# Editing a nanobody against a bacterial galactosyldiacylglycerol synthase

The target is a bacterial galactosyldiacylglycerol synthase, possibly a single domain of it.

Target sequence: MIKLSNKETGAFIGHISEQQLQYLIDNLVEEHDADQDYWLNRTQIETFKASGADAELVNLLEMAMGEADELEILWQHQG

Starting nanobody, numbered sequentially along the chain: EVQLLESGGGEVQPGGSLRLSCAASGFTISNGNMSWYRQAPGKQREWVSTILYTGEIDYAESVKGRFTISRDNAKNTLYLQMSSLRAEDTAVYYCATNYYEDGNYYTGTLVFYWGQGTLVTVKP

Predicted starting complex, target first:
């Protein structure tokens, strides 16, 4: 089980599966450190919607971005 | 129209307890993510706790074990039970929500809303 949080604020985003994490790995550019983080913007969310990405995953990310134009997420294994 | 109305703030002694309420109208709180944030004088707003629409909960490390987030879907109300309060918990506490207006990201518009805040003062 993978926990997502907002890297800037620490706010809880949600839990995702290994398959959902692999989608992020395959489709986002890493911020490249040991913190296992990714940067997203609004355009990438819309691209995910248009390509039929997992609805649960897109919901979590869009809700976490809220009114902002960008979001930096941190992922961690939780057993 | 969406409203979040916080209440329950006040003055308490160190070690005391308070229960904050956030009454929501204009949407169903179980369809959205509900959070508490706080802002102390001269400090940045900080995340306190979130309960996801799925029911999953997490807390900031600074409040874990002392604060409990919950919701009452029948009353459409979010709560924060605070115990073992300390001077550093003094802040204005805000509830916040994100939800899709029609409950579906395919057809709904994402809505983000903050309450006006309720002041908690823990006396020195």
């Amino acid at each position: 089980m993978i926990k997502l949080s907002n890297k800037e604020t620490g706010a809880f985003i949600g839990h995702i599966s290994e398959q959902q994490l692999q989608y992020l790995i395959d489709n986002l550019v890493e911020e490249h450190d040991a913190d296992q983080d990714y940067w997203l913007n609004r355009t990438q969310i819309e691209t995910f919607k248009a390509s039929g990405a997992d609805a649960e995953l897109v919901n979590l990310l869009e809700m976490a971005m809220g009114e902002a134009d960008e979001l930096e997420i941190l992922w961690q294994h939780q057993g | 129209e969406v409203q979040l109305l916080e209440s329950g703030g006040g003055e308490v002694q160190p070690g005391g307890s308070l229960r904050l309420s956030c009454a929501a109208s204009g949407f169903t709180i179980s369809n959205g993510n509900m959070s508490w944030y706080r802002q102390a004088p001269g400090k940045q707003r900080e995340w306190v706790s979130t309960i996801l629409y799925t029911g999953e909960i997490d807390y900031a490390e600074s409040v874990k074990g002392r604060f409990t987030i919950s919701r009452d879907n029948a009353k459409n109300t979010l709560y924060l039970q605070m115990s073992s309060l300390r001077a550093e918990d003094t802040a204005v506490y805000y509830c916040a929500t994100n939800y899709y207006e029609d409950g579906n990201y395919y057809t709904g518009t994402l809505v983000f809303y903050w309450g006006q805040g309720t002041l908690v003062t823990v006396k020195p």

All structures and binding effects described here are computed predictions, not measurements.

## N98W

Replacing Asn98 in the binder's CDR3 with tryptophan gives a large predicted loss. Asn98 rests against Met63 on a target helix, whereas the variant cannot be placed reliably on the target. The indole ring may be too bulky for this site. The starting design remains the current lead.

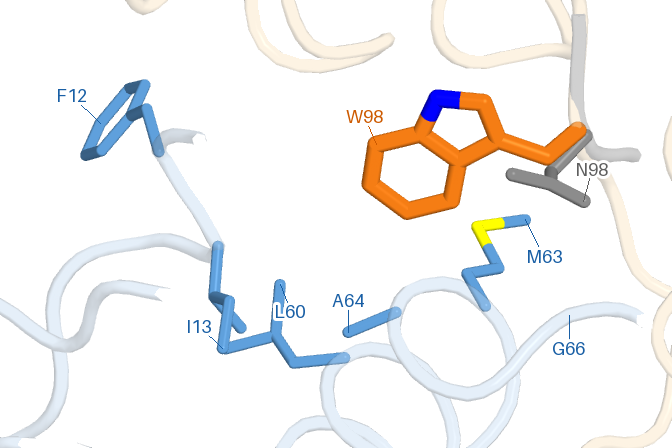
N98W laid onto the earlier design's pose, with the old side chain gray, the new one orange, and target residues including Leu60, Met63 and Gly66 blue. The close-ups each come from a single predicted structure, whose polar contacts are dashed; the description keeps to bonds found in a majority of the models.

## L110V

With L110V in CDR3, predicted affinity increases. Valine keeps leucine's contacts with target Glu62 and Met63 and adds Gly66. Elsewhere, binder Asn33 gains packing against target Met63 as Asn98 loses it, and binder Glu56 stops packing against target His15. The shorter side chain may let the loop settle closer to the helix. This variant becomes the current lead.

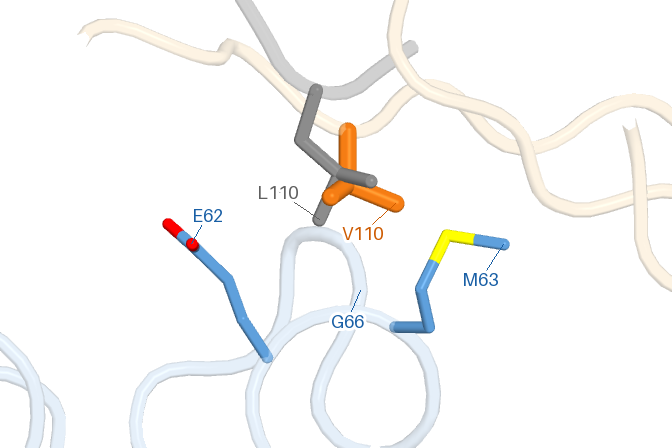
L110V beside target Glu62, Met63 and Gly66.

## N98Y

The N98Y variant is a poorer predicted binder. Asn98 now only grazes target Met63 and Gly66. Tyrosine reaches Gly66, but binder Val110 loses its own contact there. As with tryptophan, a large ring seems to crowd the site, and Asn98 stays.

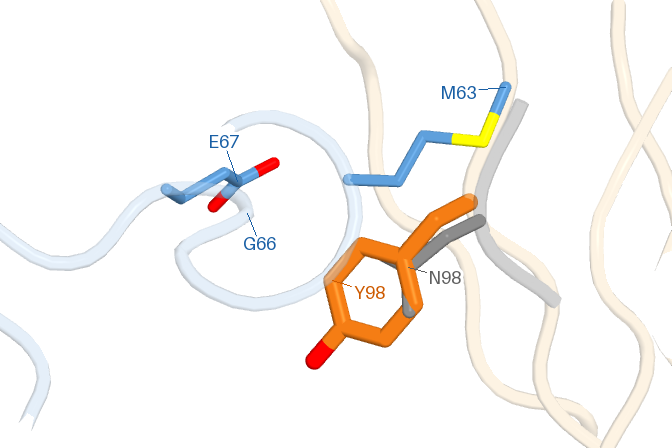
N98Y with target Met63, Gly66 and Glu67.

## E56H

Histidine in place of the binder's Glu56, in CDR2, is predicted to destabilize the complex. Both side chains lie against target Phe12, but only glutamate forms a hydrogen bond to His15 on a target strand. Losing that bond probably explains the result, and the edit is dropped.

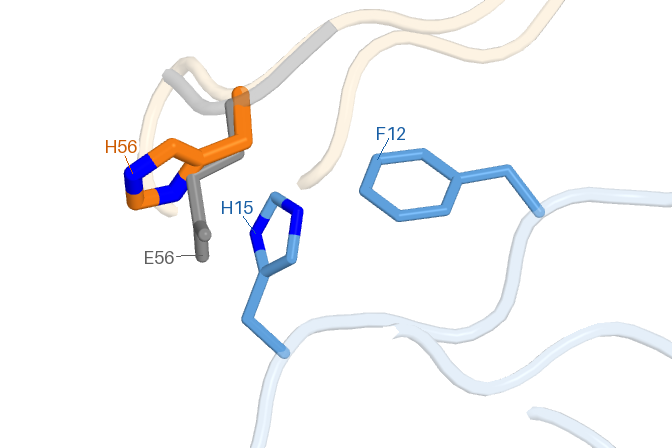
E56H near target Phe12 and His15.

## Y100P

Predicted affinity decreases when Tyr100 in CDR3 becomes proline. Tyrosine lies across target Asn59, Glu62 and Met63, hydrogen-bonding to Asn59 and Glu62. Proline retains only the Met63 contact, having neither the ring's reach nor its hydroxyl. The current lead is unchanged.

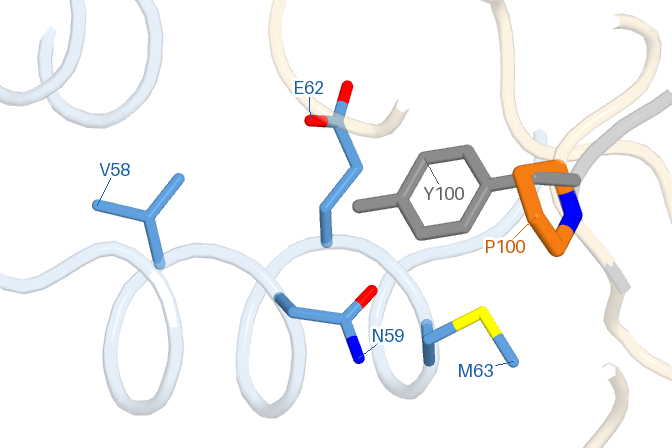
Y100P with target Val58, Asn59, Glu62 and Met63.

## Y100L

The Y100L variant is predicted to bind more weakly than the current lead. Leucine also touches only target Met63. Since it does not constrain the backbone as proline does, the shared loss points to the missing tyrosine contacts more than to loop stiffness. Tyr100 is kept.

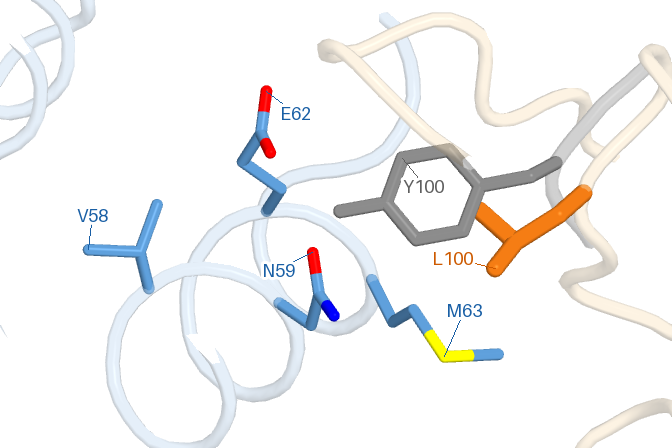
Y100L beside target Val58, Asn59, Glu62 and Met63.

## Y105F

Removing a CDR3 hydroxyl through Y105F brings a predicted gain. Tyr105 touches target Ala55 and makes a backbone hydrogen bond to Lys49, while Phe105 sits against target Asn59 and Met63. Binder Tyr106 takes up a backbone bond to Lys49, binder Tyr53 meets Met63, and binder Glu56 regains packing with target His15.

The more hydrophobic ring plausibly suits the methionine, although the benefit may come from the whole rearrangement. Y105F joins L110V in the current lead.

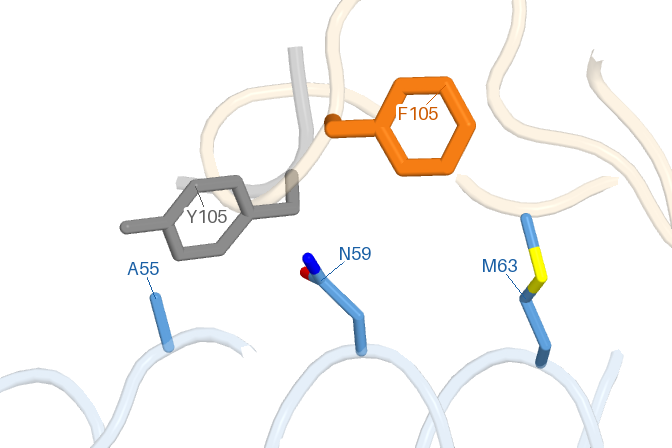
Y105F with target Ala55, Asn59 and Met63.

## D58M

D58M, in CDR2, is predicted to destabilize the complex severely. Asp58 forms a salt bridge with target Lys3 and leans on Phe12. With methionine, no dependable binding arrangement emerges, suggesting that a hydrophobic chain cannot stand in for the charge. Asp58 stays.

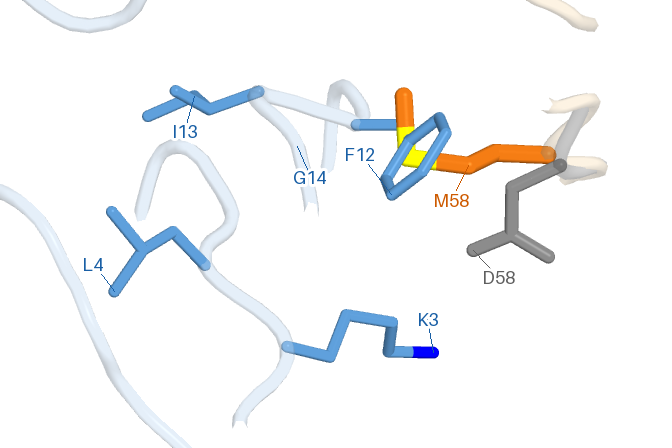
D58M laid onto the earlier design's pose, near target Lys3, Phe12 and Ile13.

## Y106F

Predicted affinity is essentially unchanged by Y106F in CDR3. Phenylalanine preserves the packing against target Lys49, Ala55 and Val58 and the backbone hydrogen bonds to Lys49 and Asn59. Only the hydroxyl's bond to the Lys49 backbone disappears, so it seems to contribute little. The current lead keeps Tyr106.

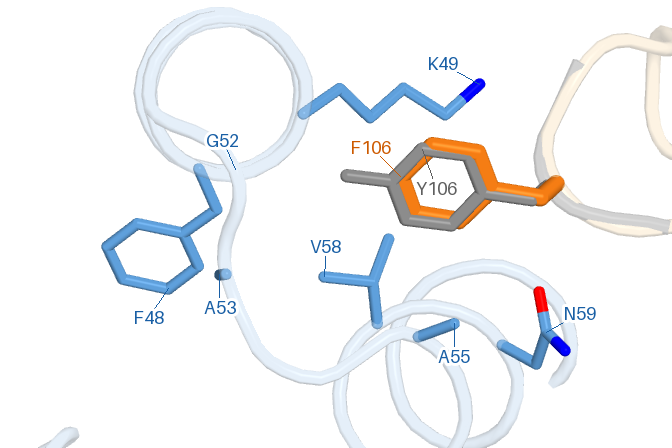
Y106F among target residues including Lys49, Ala55, Val58 and Asn59.

## G32D

Changing Gly32 in CDR1 to aspartate makes a far poorer predicted binder. Either residue only brushes target Met63, so direct contacts do not explain the result. Elsewhere, binder Tyr53 leaves Met63 and binder Tyr106 loses its backbone bond to target Lys49, though binder Lys64 also moves away from the like-charged target Lys3. Adding a side chain may disturb the neighboring loops. The edit is set aside.

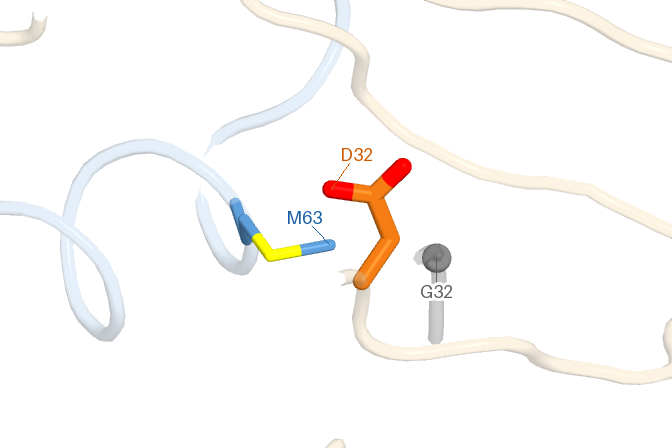
G32D with target Met63.

## F112P

Proline at Phe112 in CDR3 produces a predicted loss. Packing against target Glu67 survives, but the backbone hydrogen bond to it does not, and binder Phe105 loses contact with target Asn59. Proline has no backbone NH to donate and restricts the chain's shape, either of which could break that bond. The current lead stands.

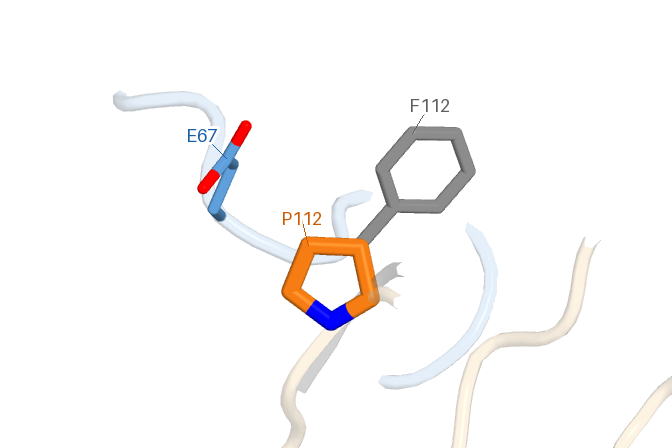
F112P next to target Glu67.

## D58S

With D58S, predicted affinity decreases sharply. Serine still touches target Phe12 and forms a hydrogen bond to Lys3 in place of the salt bridge. A neutral polar partner for this lysine is apparently not enough, so Asp58 is retained.

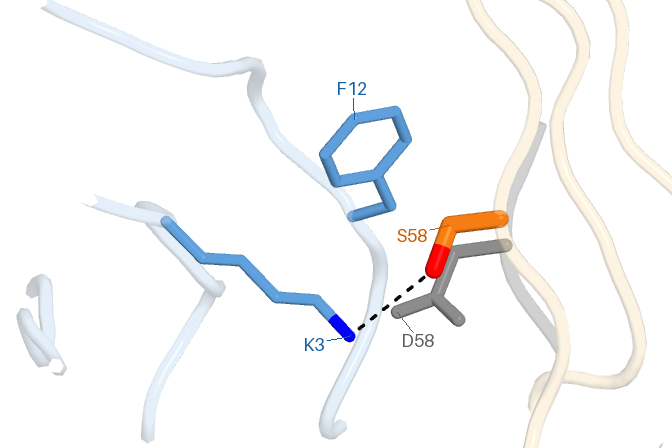
D58S with target Lys3 and Phe12.

## E56D

Shortening binder Glu56 to aspartate gives a variant predicted to bind more tightly. Asp56 keeps the contact with target Phe12 and the hydrogen bond to His15, while giving up packing against His15. No new contact explains the gain, but a shorter chain may sacrifice less flexibility to make the same bond. E56D is carried into the current lead.

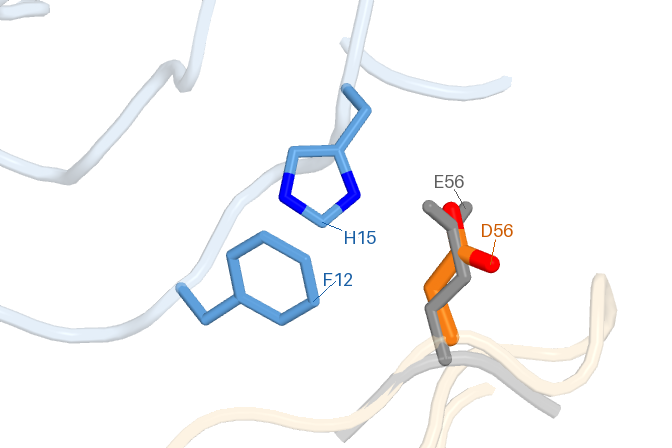
E56D beside target Phe12 and His15.

## Y53K

Y53K, in CDR2, yields a poorer predicted binder. Tyrosine covers target Leu60 and Met63, whereas lysine merely skims Asn59. CDR3 also shifts, with Phe105 taking over contacts from Tyr106 at target Lys49 and Ala55. A charged, flexible chain is probably a poor match for the hydrophobic patch, and Tyr53 stays.

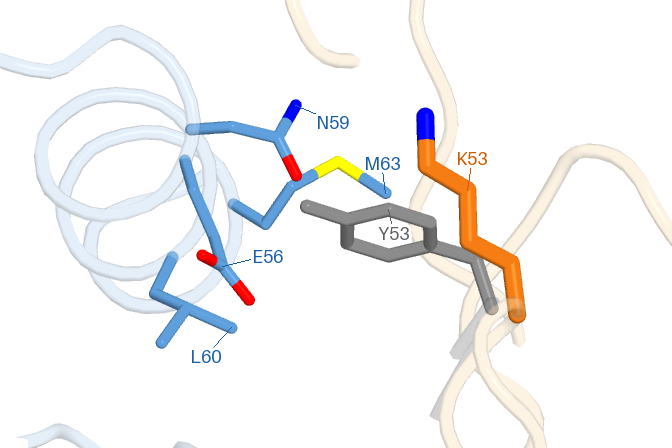
Y53K with the target's Glu56, Asn59, Leu60 and Met63.

## G108D

Aspartate at Gly108 in CDR3 is predicted to destabilize the complex. Both residues make only marginal contact with target Lys49 and Glu62, leaving the loss unexplained by contacts. The loop may need glycine's backbone freedom. The edit is not kept.

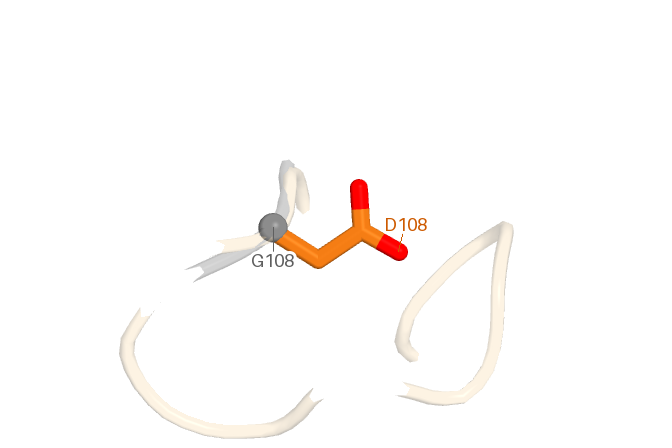
G108D, with no target residue close enough to be drawn.

## G32I

The G32I variant is predicted to bind much more weakly. Glycine's faint contact with target Met63 gives way to no consistent contact at all. Binder Asn33 and Tyr53 come off Met63, and binder Leu52 comes off target Ile13. New contacts from binder Asn98 to the Met63 backbone and from binder Phe105 to target Lys49 evidently do not compensate.

Since charged and hydrophobic replacements both fare badly, glycine's size or flexibility is probably what matters. Gly32 remains.

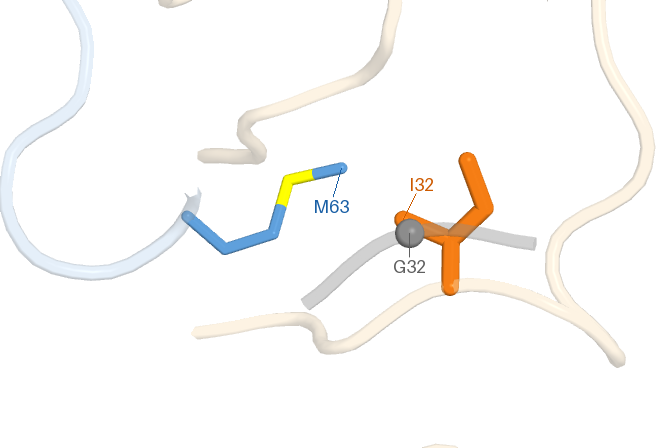
G32I with target Met63.

## F112D

F112D is predicted to stabilize the complex. Aspartate keeps phenylalanine's packing and backbone hydrogen bond with target Glu67, then adds a contact with Gly66 and a hydrogen bond to the Glu67 backbone. These additions appear to outweigh the repulsion expected between the nearby carboxylates. The variant becomes the current lead.

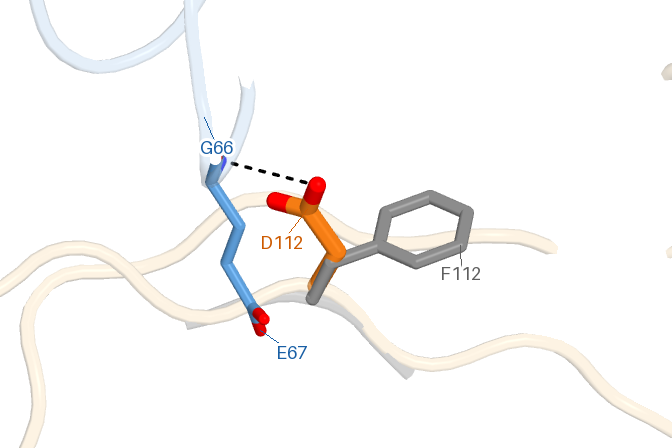
F112D beside target Gly66 and Glu67.

## D58E

D58E leaves predicted affinity about the same. Glutamate lies against target Lys3 and Phe12 without aspartate's salt bridge. This suggests that negative charge near the lysine matters more than the exact geometry of the pair. The current lead keeps Asp58.

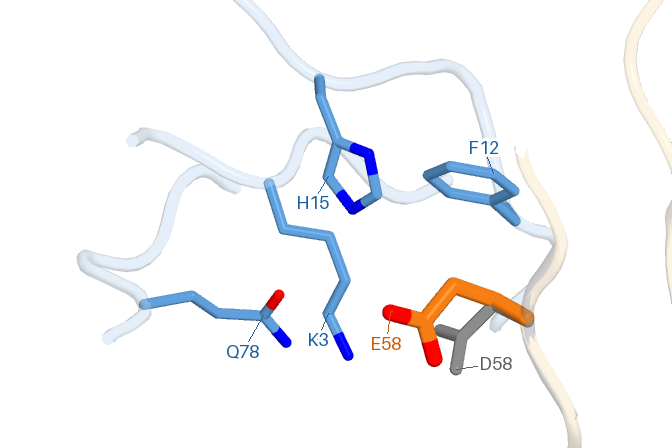
D58E with target Lys3, Phe12, His15 and Gln78.

## D58L

A large predicted loss follows from D58L. Where aspartate pairs with target Lys3 and touches Phe12, the leucine variant has no trustworthy modelled position. Leucine is branched like aspartate but uncharged, which again implicates charge. The edit is discarded.

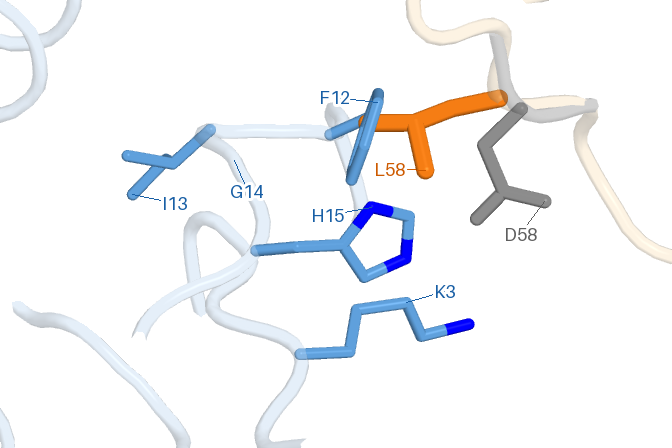
D58L laid onto the earlier design's pose, near target Lys3, Phe12 and His15.

## The resulting design

The best design combines L110V, Y105F, E56D and F112D. It is a far better predicted binder than the starting nanobody, and its interface is modelled with confidence.

Final sequence: EVQLLESGGGEVQPGGSLRLSCAASGFTISNGNMSWYRQAPGKQREWVSTILYTGDIDYAESVKGRFTISRDNAKNTLYLQMSSLRAEDTAVYYCATNYYEDGNFYTGTVVDYWGQGTLVTVKP

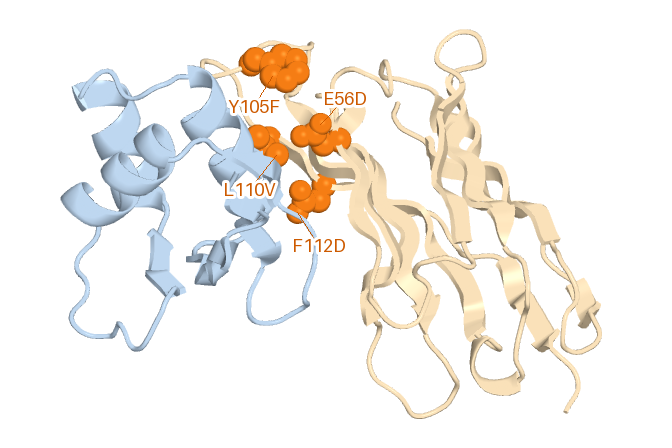
The whole final complex, with the target pale blue, the binder pale orange, and the side chains changed by L110V, Y105F, E56D and F112D as orange spheres.

## What this target wants from a binder

Around target Met63, the predictions favor aromatic and compact hydrophobic side chains: binder Tyr53, Tyr100, Phe105 and Val110, joined by the polar Asn33. Tyr100 also supplies hydrogen bonds to the helix. At binder position 106, either tyrosine or phenylalanine serves against target Lys49, Ala55 and Val58. At 112, aspartate is favored, probably because it engages the backbone of target Glu67.

Around target Phe12, binder Trp47, Thr50 and Leu52 provide packing, though no variant tests them. Beside them the predictions favor acids: aspartate at 56 for target His15, and aspartate or glutamate at 58 for target Lys3.

The predictions disfavor a neutral residue at binder position 58, large rings at 98, replacing Tyr100, lysine at 53 and proline at 112. They also favor keeping Gly32 and Gly108, which seem to matter even though they hardly meet the target.